Scientist: The binder covers a largely nonpolar stretch of helices, plus a nearby loop, on a YbaB/EbfC DNA-binding family protein from Actinoplanes.

The target sequence is MASEPLLEPGMALERIAAWQEDLGRLATRTRAMSDRLGALRITASDPQRLVELTIDTQGALTDIRFGPGATRHGADTLARAVLATLGDARRQAADRTRRIILESIGPDSAAAREMLSRTAERLGETGVPR

The starting minibinder is ESYLSIMRKIFKKQPLKKYKALVKKQSPKSAKIVKKAGKKRLRWVDKVFDPDGEPDGLEDKLDDV

What does the binder mutation V48I do?

Colleague: Every structure and outcome here is a prediction, with no measured affinity behind it. V48, in the binder's second helix, rests on target A27, and its backbone hydrogen bonds to target R31. With isoleucine the design ranks about the same. It also reaches target L23, to no evident benefit, so valine stays.

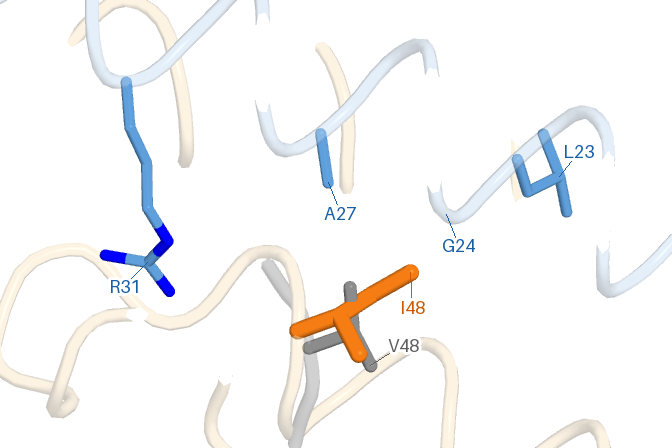
V48I, with the old side chain gray, the new one orange, and target L23, G24, A27 and R31 blue. These views use one predicted model apiece and draw its polar contacts as dashes; the text goes by what most predictions agree on, which may be fewer bonds.

Scientist: What about P15S, in the first helix?

Colleague: The proline only grazes target L23. This design ranks far better and becomes the working design. Serine hydrogen bonds to target W19, and the backbones of binder D50 and G53 bond to target R31. Removing a proline may also let the helix settle more comfortably.

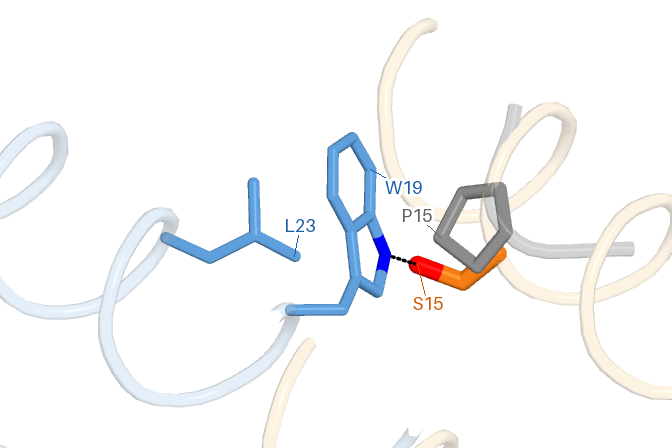
P15S beside target W19 and L23.

Scientist: And L4N with V34W?

Colleague: L4 lies against target T30 and R31, and V34 against target P9 and A12. The pair ranks far worse and is dropped. The model cannot place this binder reliably, so contacts offer no explanation, and neither mutation can be singled out.

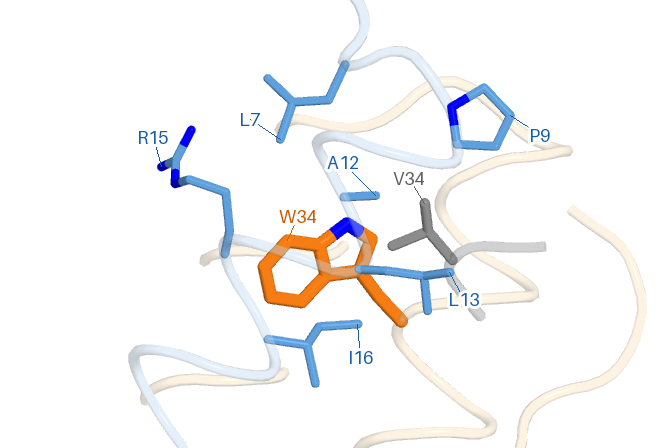
V34W with target L7, P9, A12, L13, R15 and I16.

Scientist: How do E1Y and S30V fare together?

Colleague: E1 touches target R118, while S30 sits on target P9. By the model, this design is far less likely to bind. Valine still meets P9, but tyrosine hardly reaches R118, and binder K25 loses its backbone hydrogen bond to target L7. Either mutation might shift the binder, and neither is kept.

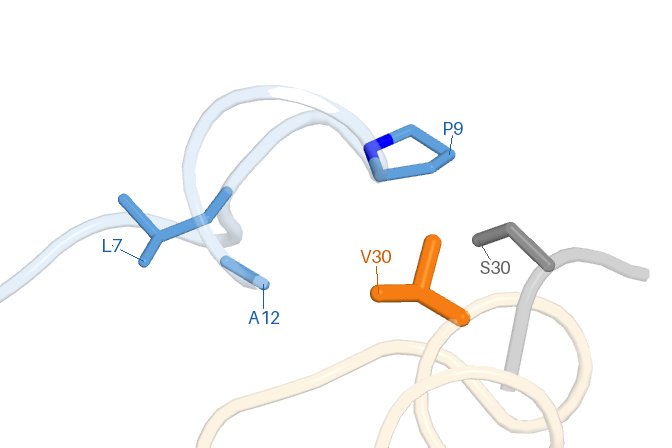
S30V near target L7, P9 and A12.

Scientist: What happens with F11A?

Colleague: F11 contacts target W19, L23 and L26. Alanine ranks better and joins the working design. It just brushes L23, while binder F49 now reaches L26. Perhaps the large ring crowds this patch, and removing it lets the second helix fit more closely.

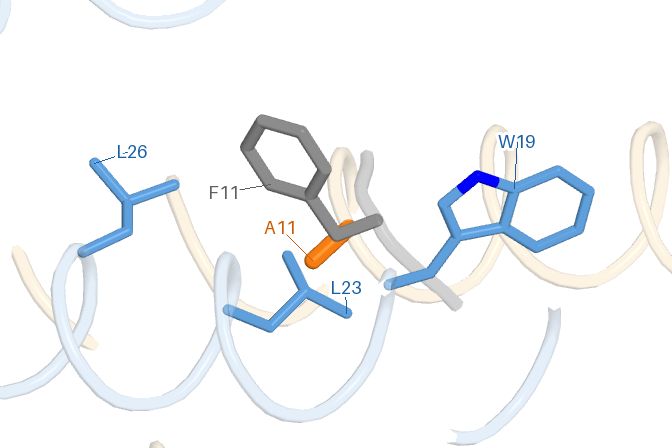
F11A facing target W19, L23 and L26.

Scientist: And M7R?

Colleague: M7 sits among target L26, I105, A111 and M115. The design ranks far worse, so methionine remains. Arginine touches target L26, T30 and A111 but misses I105 and M115. Placing a long, charged side chain in this greasy pocket is probably costly.

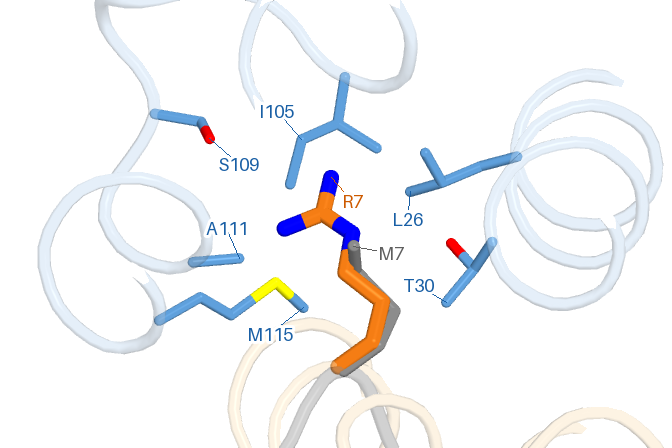
M7R among target L26, T30, I105, A111 and M115.

Scientist: What does I10F do?

Colleague: I10 covers target A110 and A111. The ranking hardly moves, and isoleucine is retained. Phenylalanine covers the same alanines, which seem to offer a larger ring nothing extra.

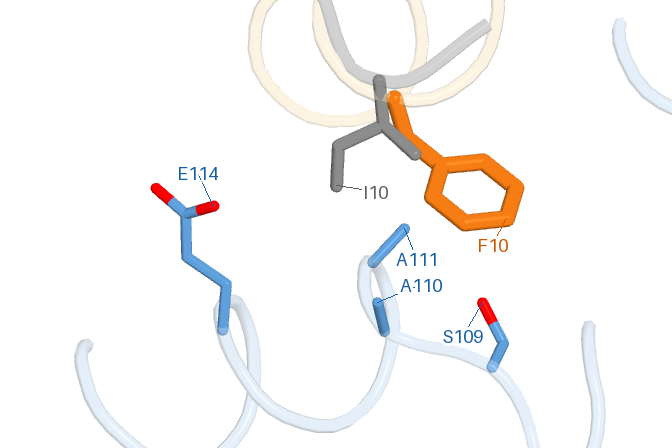
I10F beside target S109, A110, A111 and E114.

Scientist: How about E1R?

Colleague: E1 only skims target R118. This design is about as likely to bind, by the model, and is set aside. The arginine's backbone hydrogen bonds to target S34, but charge at this end appears to matter little.

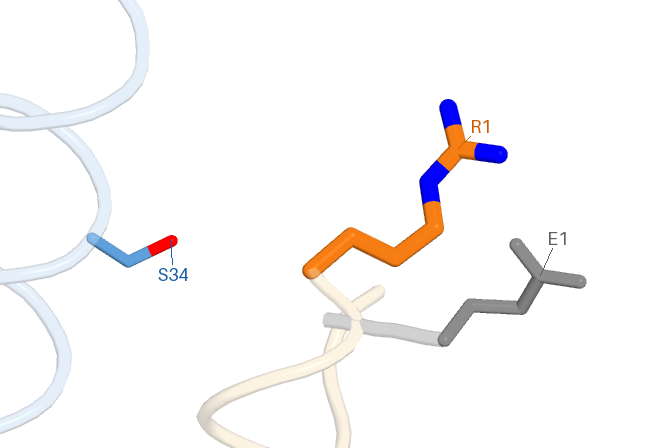
E1R near target S34, with the old binder laid onto the new pose.

Scientist: What of R41T with F49I?

Colleague: R41 lies on target I16 and hydrogen bonds to Q20, while F49 meets target L26 and A27. The result is level with the working design, which stands. Threonine keeps the Q20 bond and trades I16 for target W19, and isoleucine keeps only A27. Binder A37 picks up I16, so gains may offset losses.

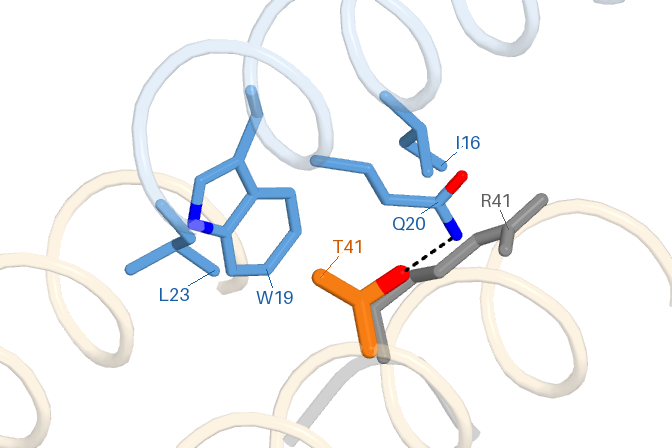
R41T with target I16, W19, Q20 and L23.

Scientist: And M7S with Y19K?

Colleague: M7 fills its nonpolar pocket, and binder Y19 leans on target I16 and W19. The ranking is essentially unchanged, so neither is adopted. Serine gives up the pocket contacts but hydrogen bonds to target T30, which may compensate. Lysine keeps tyrosine's partners.

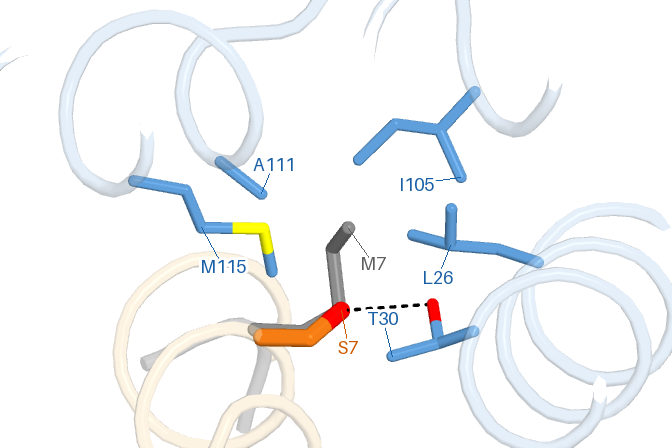
M7S among target L26, T30, I105, A111 and M115.

Scientist: What comes of A11Y and W44S?

Colleague: A11 is barely in reach of target L23, whereas W44 spans target Q20, L23 and G24. This design ranks worse and is discarded. Tyrosine contacts target W19, L23 and L26 and bonds to the W19 backbone, but serine merely grazes L23. Lost tryptophan packing, renewed crowding at binder position 11, or both could be responsible.

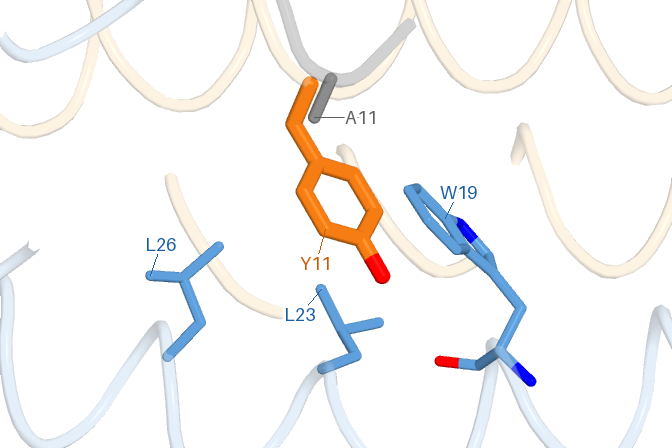
A11Y facing target W19, L23 and L26.

Scientist: How about M7A with Y19H?

Colleague: Again M7 occupies the pocket by target I105, and Y19 touches target I16 and W19. The design ranks about even, leaving the working design as it is. Alanine makes only faint contacts, histidine keeps I16, and binder I10 gains target E114. This suggests that arginine's penalty at position 7 comes from its charge or bulk more than from losing methionine.

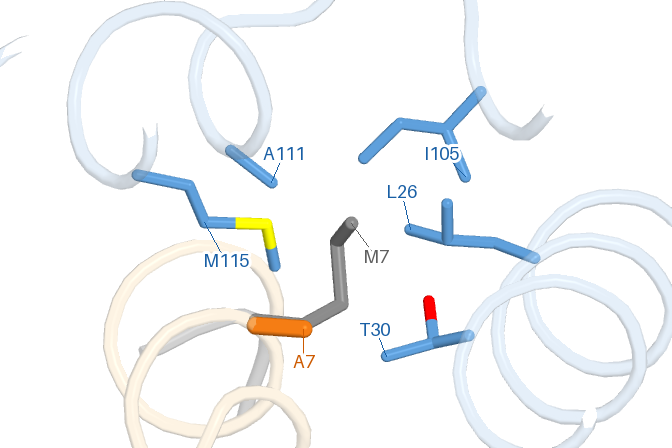
M7A among target L26, T30, I105, A111 and M115.

Scientist: And V45L?

Colleague: V45 lightly touches target L23. Leucine makes no real difference to the ranking and is left out. Its contact is just as marginal, so this position probably lies at the edge of the interface.

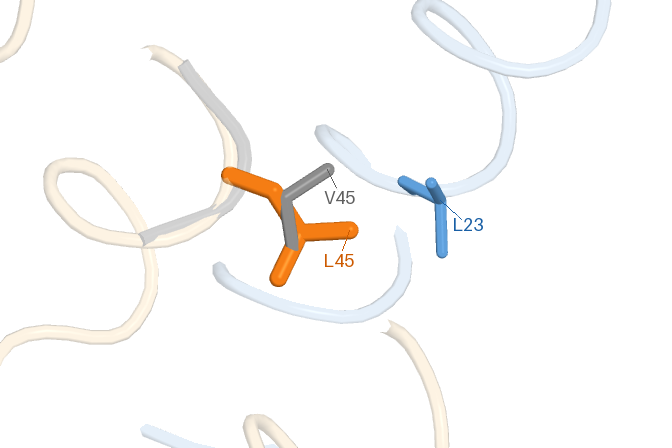
V45L near target L23.

Scientist: What about Y19I with R41L?

Colleague: Y19 rests on target I16 and W19, and R41 on target I16 and Q20, with a hydrogen bond to the latter. By the model, this design is more likely to bind, and both mutations carry forward. Isoleucine keeps W19. Leucine loses the hydrogen bond but lies across I16, Q20 and target L23. Compact nonpolar side chains plausibly suit this oily helix face, though the credit belongs to the pair.

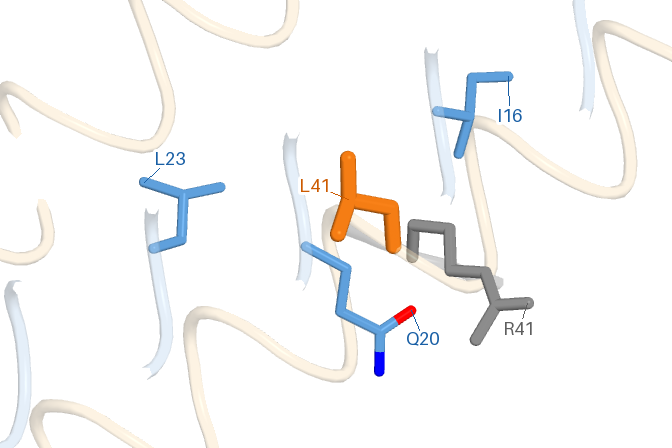
R41L against target I16, Q20 and L23.

Scientist: What does I33K do?

Colleague: I33 contacts target L13. The ranking holds steady, and isoleucine stays. Lysine also touches L13, presumably with its carbon chain while the charge remains in water.

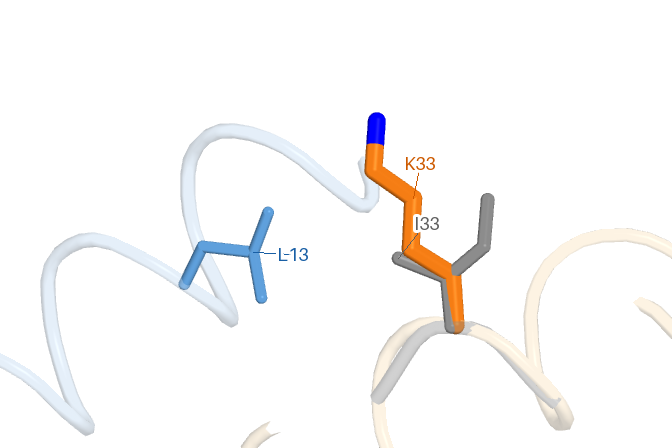
I33K beside target L13.

Scientist: And I6F with L41A?

Colleague: I6 meets target E114, M115 and R118, and L41 covers target I16, Q20 and L23. The combination ranks worse and is not kept. Phenylalanine adds target A111, but binder M7 loses M115 and binder I10 loses target A110. Alanine retains only Q20. The ring may displace its neighbours, or alanine may leave too much nonpolar surface uncovered.

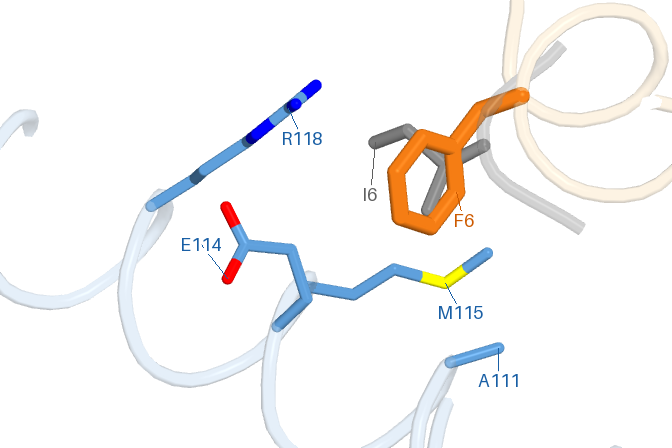
I6F with target A111, E114, M115 and R118.

Scientist: What happens with K25S?

Colleague: K25 forms a salt bridge with target E4 and a backbone hydrogen bond with target L7, but sits near the like charge of target R15. Serine ranks much the same, so lysine remains. The backbone bond survives, and losing an attraction along with a repulsion may roughly cancel out.

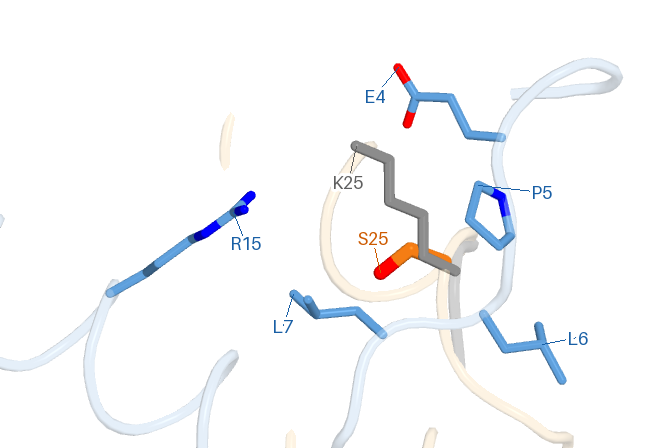
K25S near target E4, P5, L6, L7 and R15.

Scientist: Which design is best overall?

Colleague: The one carrying F11A, P15S, Y19I and R41L. It ranks far better than the start, and its interface is predicted with confidence.

Its sequence is ESYLSIMRKIAKKQSLKKIKALVKKQSPKSAKIVKKAGKKLLRWVDKVFDPDGEPDGLEDKLDDV

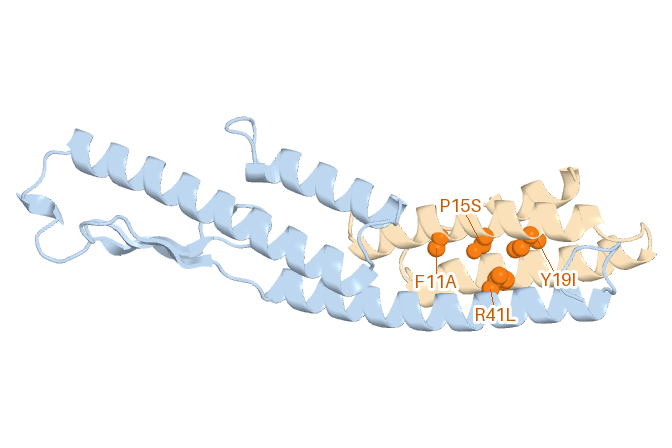
The final complex, with the target pale blue, the binder pale orange, and side chains that differ from the start as orange spheres.

Scientist: So what does this target want from a binder?

Colleague: The predictions favor nonpolar cover along the target helix from A12 to A27. Binder I19, L22, L41, W44, V48 and F49 supply it, while binder Y3, I6, M7 and I10 cover the patch around target A111 and M115. Hydrogen bonds from the binder's backbone hold target L7 and R31.

On the binder, the model prefers a small side chain at 11, aliphatic ones at 19 and 41 taken together, and serine over proline at 15. That serine's bond to target W19 is absent from the final interface, so its value may lie in helix shape. Position 7 accepts small residues, at least alongside changes at 19, but arginine there is best avoided. The predictions also disfavor L4N with V34W, E1Y with S30V, and adding a ring to the first helix while trimming W44 or L41, though each of those warnings applies only to the pair.